Q: The site on this target, a cystatin domain-containing protein from Pyroglyphidae, features a loop cysteine flanked by proline and methionine. How does a 94-residue minibinder meet it?

Target: MSKPKQQDDHSKVGPICGGIAPESAEIDPNVREMVKKFQPKVEQKFGRKFQRFEPIKIRTQLVAGTNYFVKCHIGGDDYVHLRIYEPLPCMSKQPELIAIHPEMKKLNDPLDYFE

Starting binder: QSELEEKENMLRQIERHLKKLKRNLRRLQREFKKHKHGSKKERKRDLKNIKEAKENIKKVEKLIKEMKKKIKKVKKKEGGGHHGHHHHHHHHHQ

Predicted starting complex, target first:
């Protein structure tokens, strides 16, 4: 899989600075559906089936397309952080799961940029 | 017309994205001006973010230009060798 344009993380974390928006619990239904399609790949990464796979928080970054940083609840007190790139429609590409944070996360872990 | 309508819808989506990128650039530029007395490191970071925003705008503007060319080609195919107008277009006014 070729990587989409990867931009160095020079965006500020926190309030709207550097193009990465603050965390939001409001997730567009279309974005929610997009994220849910990646459940099998995330399960493969962690070697287990999840009881649920529910996006609960998101941060967005405007590029030539959109980068999403997503916190998903997977059951109990376990969360995963994902980085997804959604190209513009004219690019003839599907959304791509760029990264899965290797650590299991907790509800209150901040949704920060990661590689 | 299904192909034409699809491409015109894509163009509208890309144009909305461009508007968002331009608003974000203006915000970054305003913040940079307000913090002109910030640390040297902060100002360098802000300038890099502005540069990247401008680069993304240029990329999207190029995509818009290319999509407009594709739409023109589709319209020529529908026109054939005649100068008739298609009065039954399913164009959306936006």
């Amino acid at each position: 899989m070729s990587k989409p344009k990867q931009q160095d993380d020079h965006s500020k974390v926190g309030p709207i600075c550097g193009g990465i928006a603050p965390e939001s619990a409001e997730i567009d239904p279309n974005v929610r559906e997009m994220v849910k399609k990646f459940q099998p790949k995330v399960e493969q990464k962690f070697g287990r089936k999840f009881q649920r796979f529910e996006p609960i928080k998101i941060r967005t970054q405007l590029v030539a397309g959109t980068n999403y940083f997503v916190k998903c609840h997977i059951g109990g007190d376990d969360y995963v952080h994902l980085r997804i790139y959604e190209p513009l429609p004219c690019m003839s590409k599907q959304p791509e799961l760029i990264a899965i944070h290797p650590e299991m996360k907790k509800l209150n872990d901040p949704l920060d940029y990661f590689e | 017309q299904s192909e034409l309508e699809e491409k015109e819808n894509m163009l509208r989506q890309i144009e909305r994205h461009l508007k968002k990128l331009k608003r974000n650039l203006r915000r970054l530029q305003r913040e940079f001006k307000k913090h002109k007395h910030g640390s040297k490191k902060e100002r360098k970071r802000d300038l890099k973010n502005i540069k990247e925003a401008k680069e993304n705008i240029k990329k999207v503007e190029k995509l818009i230009k290319e999509m407009k060319k594709k739409i023109k080609k589709v319209k020529k195919k529908e026109g054939g060798g005649h100068h008739g107008h298609h009065h039954h277009h399913h164009h959306h006014h936006q």

A: With two helices. Binder M10, Q13, I14, L63 and M67 gather around the target's L88–M91 loop, which carries that cysteine, C90. Binder H17, L21, N56, K59 and V60 meet the target's L62–G65 turn, and binder N49 rests on target G18. All structures and outcomes here come from computation, not from laboratory measurement.

Q: With that design as the baseline, what does H17Y+L28P+K48R do to the binder?

A: It is predicted to be very harmful. Y17 keeps histidine's hydrogen bonds to the backbone of target V63 and G65, but binder N49 leaves target G18, and N56 loses its bond to target A64. P28 has no steady target contact, though proline may distort the first helix.

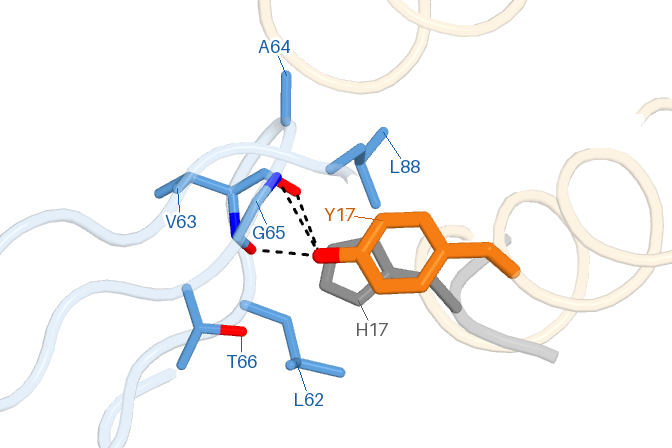
H17Y beside target L62–T66 and L88, with the old side chain gray, the new one orange and target residues blue. In every panel, a dashed line is a polar contact in that particular model; only those that persist from model to model count as bonds in the text.

Q: What about K20R+L21F+K48M?

A: The prediction is severe harm, with no reliable binding arrangement. In the baseline, binder L21 packs against target L62, which K20 only grazes. Phenylalanine may fit poorly there, but there are no new contacts to check.

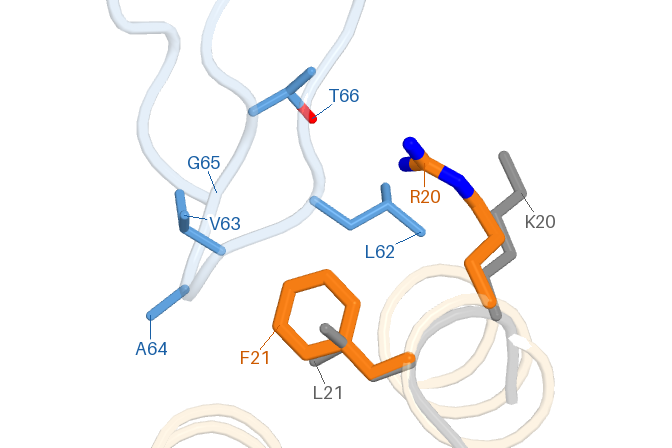
L21F and K20R, laid onto the baseline pose, near target L62–T66.

Q: And H17F+R45Y+K59W?

A: This is also predicted to be very harmful, and the binder's placement becomes uncertain. Phenylalanine's ring cannot make H17's hydrogen bonds, while tryptophan adds bulk where K59 meets target A64. Either could contribute.

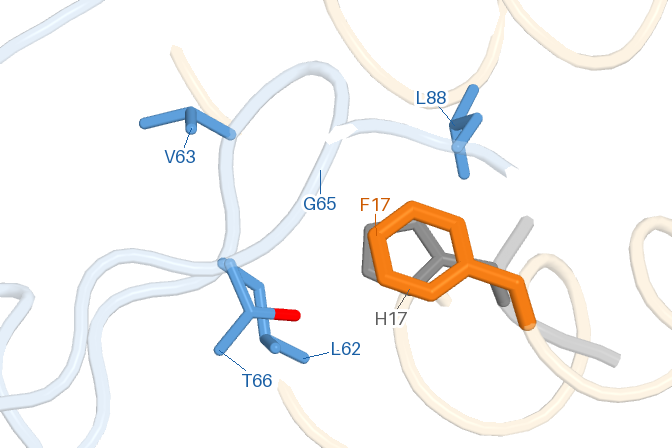
H17F with target L62, V63, G65, T66 and L88.

Q: How does R45P+K59A+L63F fare?

A: It is predicted to be strongly harmful. The binder shifts, and A59 no longer reaches target A64, although F63 still lies against target C90 and M91. Proline may also disturb the second helix.

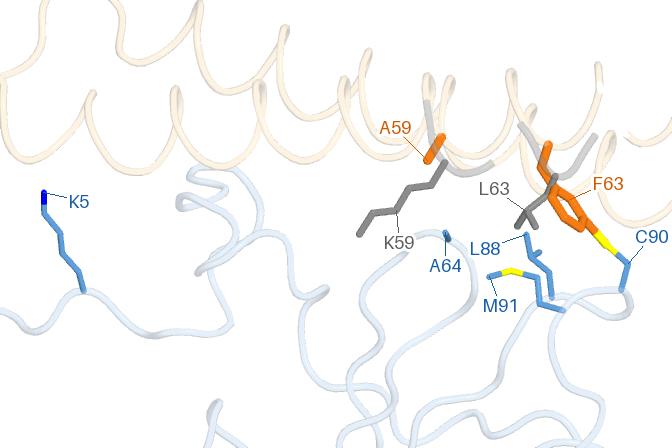
L63F and K59A near target A64, L88, C90 and M91.

Q: What happens with R27Y+K48N+M67F?

A: That set is predicted to be harmless, with no real gain, so the baseline stays. Binder R27 only brushes target I16 and G19, whereas Y27 packs against G14 and P15. F67 takes over methionine's contact with target C90, suggesting room for a ring there.

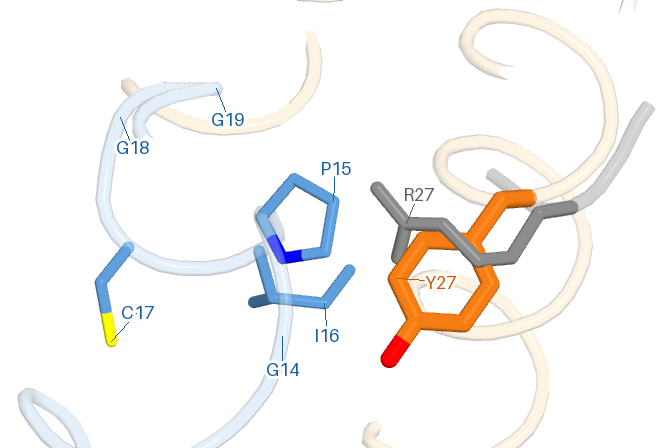
R27Y along target G14–G19.

Q: And K48Q+L63A+H85L?

A: It too is predicted to be harmless, and the baseline is unchanged. Alanine gives up leucine's packing on target C90 and M91, only skimming L88 and C90, while binder I14 picks up target P89. A large side chain at 63 seems dispensable. Positions 48 and 85 make no steady contact.

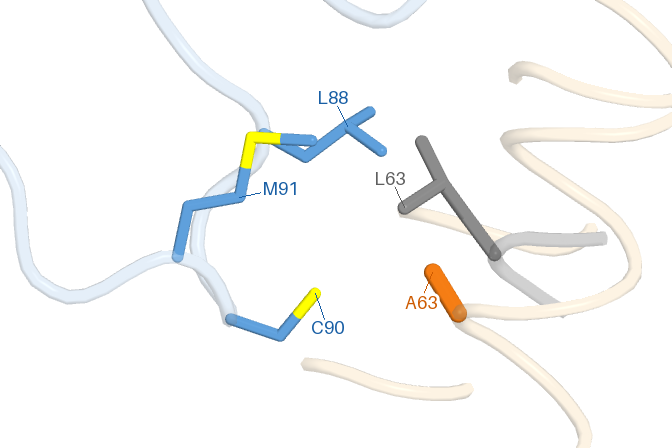
L63A beside target L88, C90 and M91.

Q: What does M10K+K20E+M67W do?

A: Predictions mark it as harmful. Binder M10 packs on target P89, but K10 hardly reaches it, perhaps because a charged side chain suits that nonpolar ring poorly. W67 keeps the contact with target C90, and E20 stays marginal at L62.

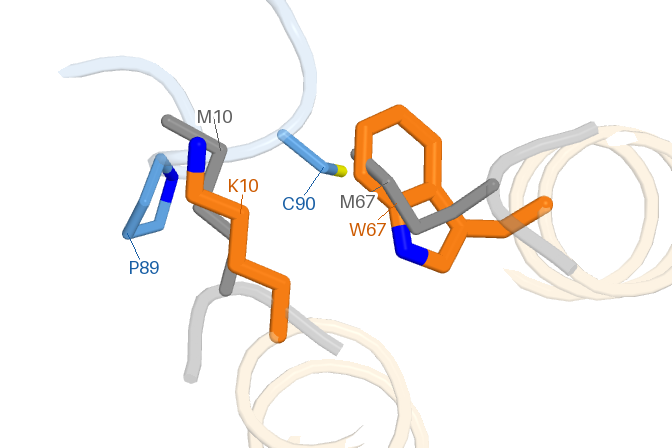
M10K and M67W around target P89 and C90.

Q: How about H17Y+K20L+R45N?

A: The mutant is predicted to be very harmful and has no dependable placement on the target. Tyrosine at 17 now fares badly without an accompanying proline, which hints that the larger ring itself is a problem beside target G65.

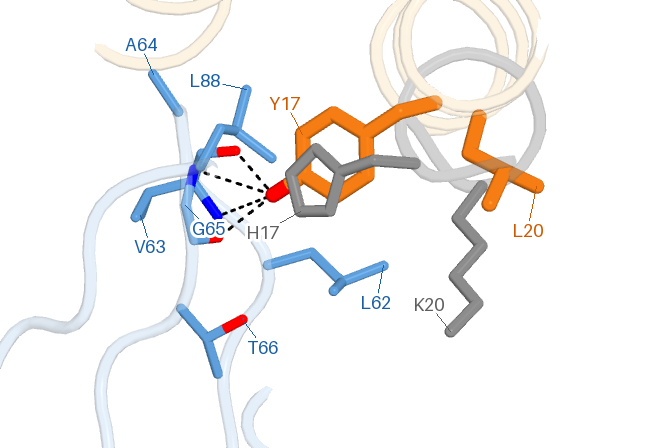
H17Y and K20L near target L62–T66 and L88.

Q: What comes of I14R+L21N+L63I?

A: Major harm is predicted, again without a trustworthy complex. Binder I14 and L21 make nonpolar contacts with target C90 and L62. Placing a charge and an amide there plausibly spoils both patches.

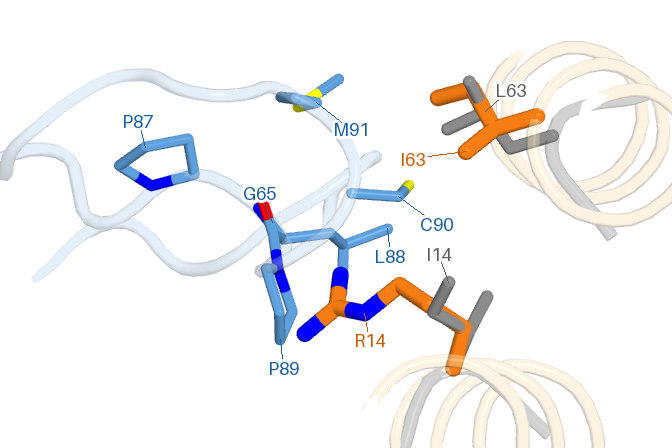
I14R and L63I, laid onto the baseline pose, near target G65 and P87–M91.

Q: And K20T+L21A+R45L?

A: It is predicted to be highly harmful. T20 gains packing on target L62, but A21 nearly loses it, the binder shifts, and its N56 no longer bonds to target A64. Alanine may be too short to replace leucine here.

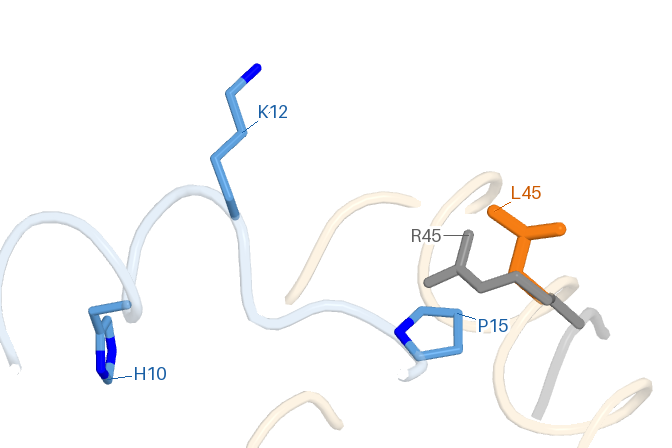
R45L with the target's H10, K12 and P15.

Q: What about K48H+N49M+N56D?

A: This combination is predicted to be harmless, but it does not displace the baseline. M49 rests on target G18 as asparagine does. D56 keeps the packing on target V63 and loses the backbone hydrogen bond to A64, so that bond appears not to be essential.

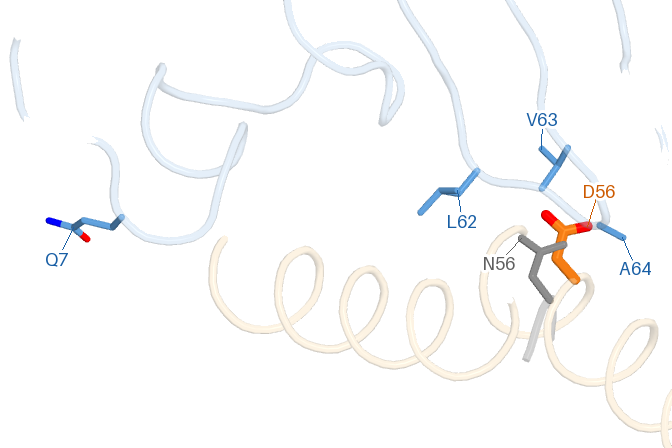
N56D beside target Q7 and L62–A64.

Q: How does L21T+R45Q+V60A turn out?

A: It is predicted to be very harmful, with no credible binding position. The mutations shorten two nonpolar binder residues, L21 against target L62 and V60 against target A64, probably weakening the hold on both sides of the turn.

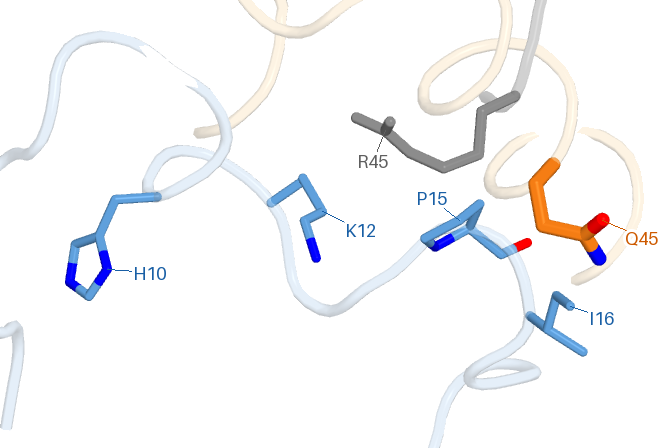
R45Q near the target's H10, K12, P15 and I16.

Q: And Q13Y+I14W+R45Y?

A: These aromatics are predicted to be harmful, despite added contacts. Y13 and W14 both reach target L88 while retaining P89 and C90 respectively, and Y45 finds target C17. The binder shifts, perhaps to accommodate the bulk.

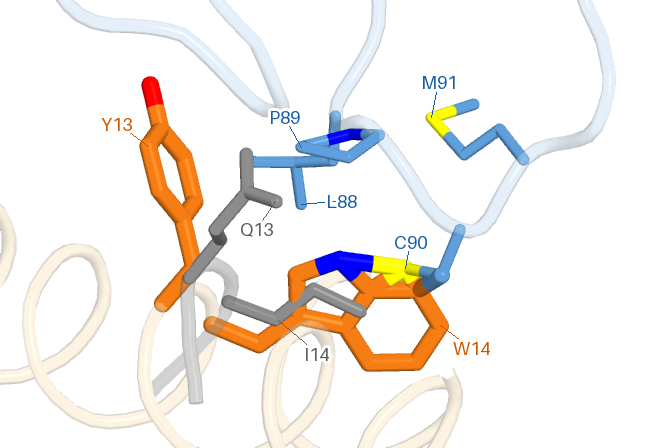
I14W and Q13Y beside target L88–M91.

Q: What does I14V+N24L+H85L do?

A: It is predicted to be helpful and becomes the baseline. The binder shifts, with the smaller V14 still against target C90. N24 only grazes target G19, while L24 lightly touches L62 as well, a plausible partner for a nonpolar side chain. L85 has no steady contact. These small changes do not show which mutation matters most.

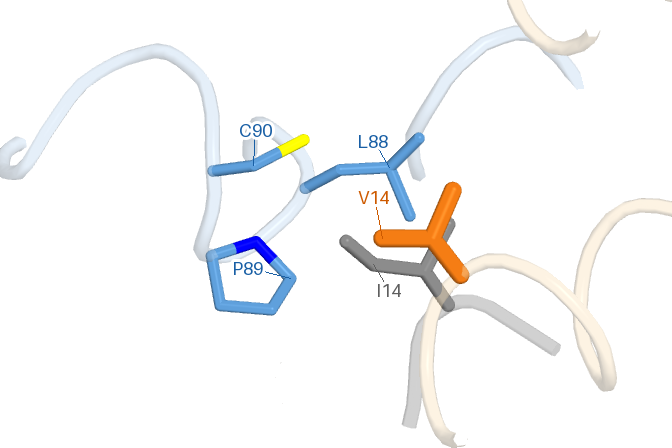
I14V next to target L88, P89 and C90.

Q: On that baseline, what about M10I+L63A+H89A?

A: The prediction is that it is helpful, so these mutations carry forward too. I10 packs on target P89 and C90, as methionine does in the baseline. A63 largely withdraws from target C90 and M91, and binder V14 gains target L88. Less bulk may let the loop settle against the first helix, though L63A brings no gain in its earlier combination. Binder A89 makes no steady contact.

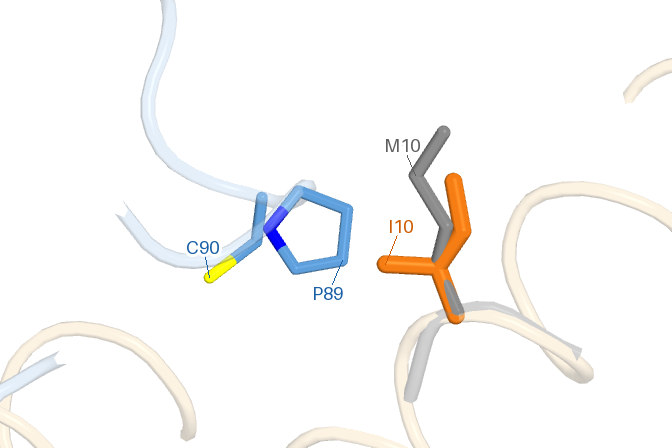
M10I by target P89 and C90, with the old binder laid onto the new pose.

Q: From there, how does I10L+R23K+L24Y fare?

A: It is predicted to be very harmful. Baseline L24 now packs on target G19 and L62. Y24 adds a hydrogen bond to the G19 backbone but loses L62. The binder shifts, L10 loses target C90, and V14 loses target L88. The new bond apparently cannot make up for the lost packing.

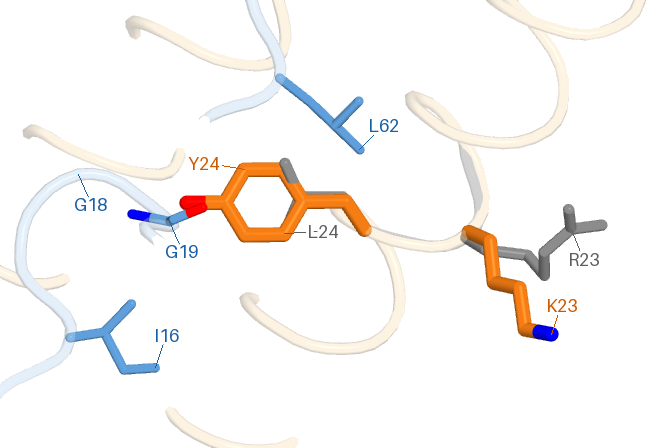
L24Y and R23K near target I16, G18, G19 and L62, with the old binder laid onto the new pose.

Q: And K20Y+R23N+L24V?

A: Again the prediction is very harmful. V24 retains target G19 but not L62, presumably for lack of reach. Y20 packs on L62 where lysine only brushes it, yet this does not rescue the mutant.

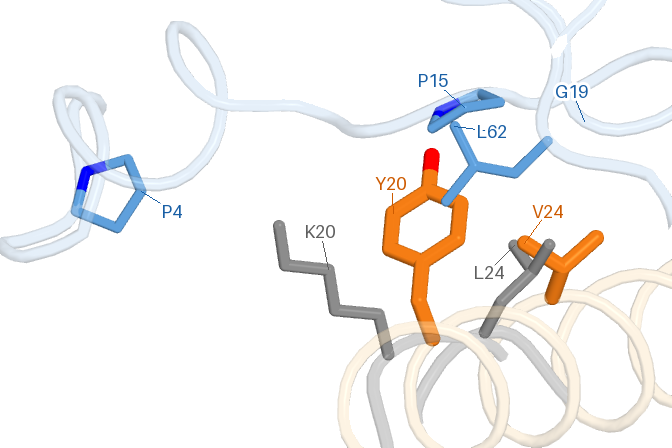
L24V and K20Y with target P4, P15, G19 and L62.

Q: What happens with L24Q+R27Q+K59H?

A: It is predicted to be harmful. Polar Q24 makes only slight contact with target G19 and L62, as does H59 with A64. Binder Q13 gains target P89, but V14 loses L88 and N56 loses its bond to A64, suggesting a looser fit overall.

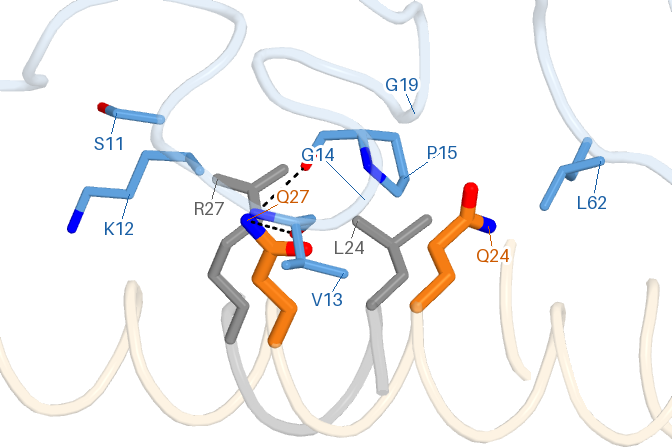
L24Q and R27Q near target S11–P15, G19 and L62.

Q: And H17F+K20R+R23Y?

A: This is predicted to be harmful as well. F17 packs on target L62, V63, G65 and L88 but lacks histidine's backbone hydrogen bonds. R20 gains packing on target L62, while binder L24 loses it, L21 loses V63 and V14 loses L88. The new ring may unsettle its neighbours.

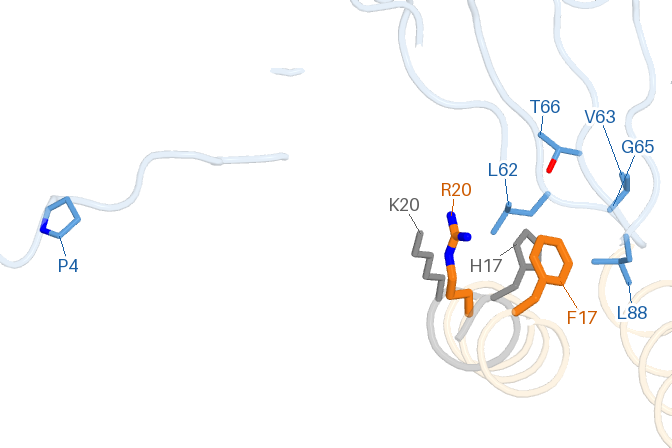
H17F and K20R with target L62, V63, G65, T66 and L88.

Q: Which design comes out best overall?

A: The one carrying M10I+I14V+N24L+L63A+H85L+H89A. It is predicted to be far better than the start, with a confidently modelled interface.

Final binder: QSELEEKENILRQVERHLKKLKRLLRRLQREFKKHKHGSKKERKRDLKNIKEAKENIKKVEKAIKEMKKKIKKVKKKEGGGHHGLHHHAHHHHQ

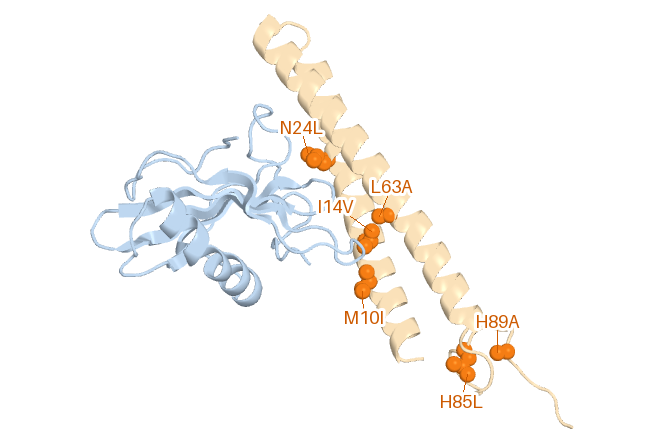
The whole final complex, with the target pale blue, the binder pale orange and side chains that differ from the start as orange spheres.

Q: What does this target want from a binder?

A: The predictions favor a stripe of moderately sized nonpolar side chains along the first helix: I10 on target P89 and C90, V14 on L88 and C90, L21 on L62 and V63, and L24 on G19 and L62. Within that stripe they favor H17, a compact ring that hydrogen-bonds to the backbone of target V63 and G65.

On the second helix, the best design keeps K59 and V60 against target A64, N56 by V63 and A64, N49 on G18, and M67 on C90. This side looks more forgiving: alanine suffices at 63, and M49, D56 and F67 appear tolerated.

The predictions disfavor helix prolines, charges at binder positions 10 and 14, tryptophan at 14, larger rings at 17, and replacing leucine at 21 or 24. Mutants that change K20, R45 or K59 also all fare worse, though always alongside other suspect changes. Since every mutant combines several mutations, these preferences are inferences, but they point toward a close fit over added bulk.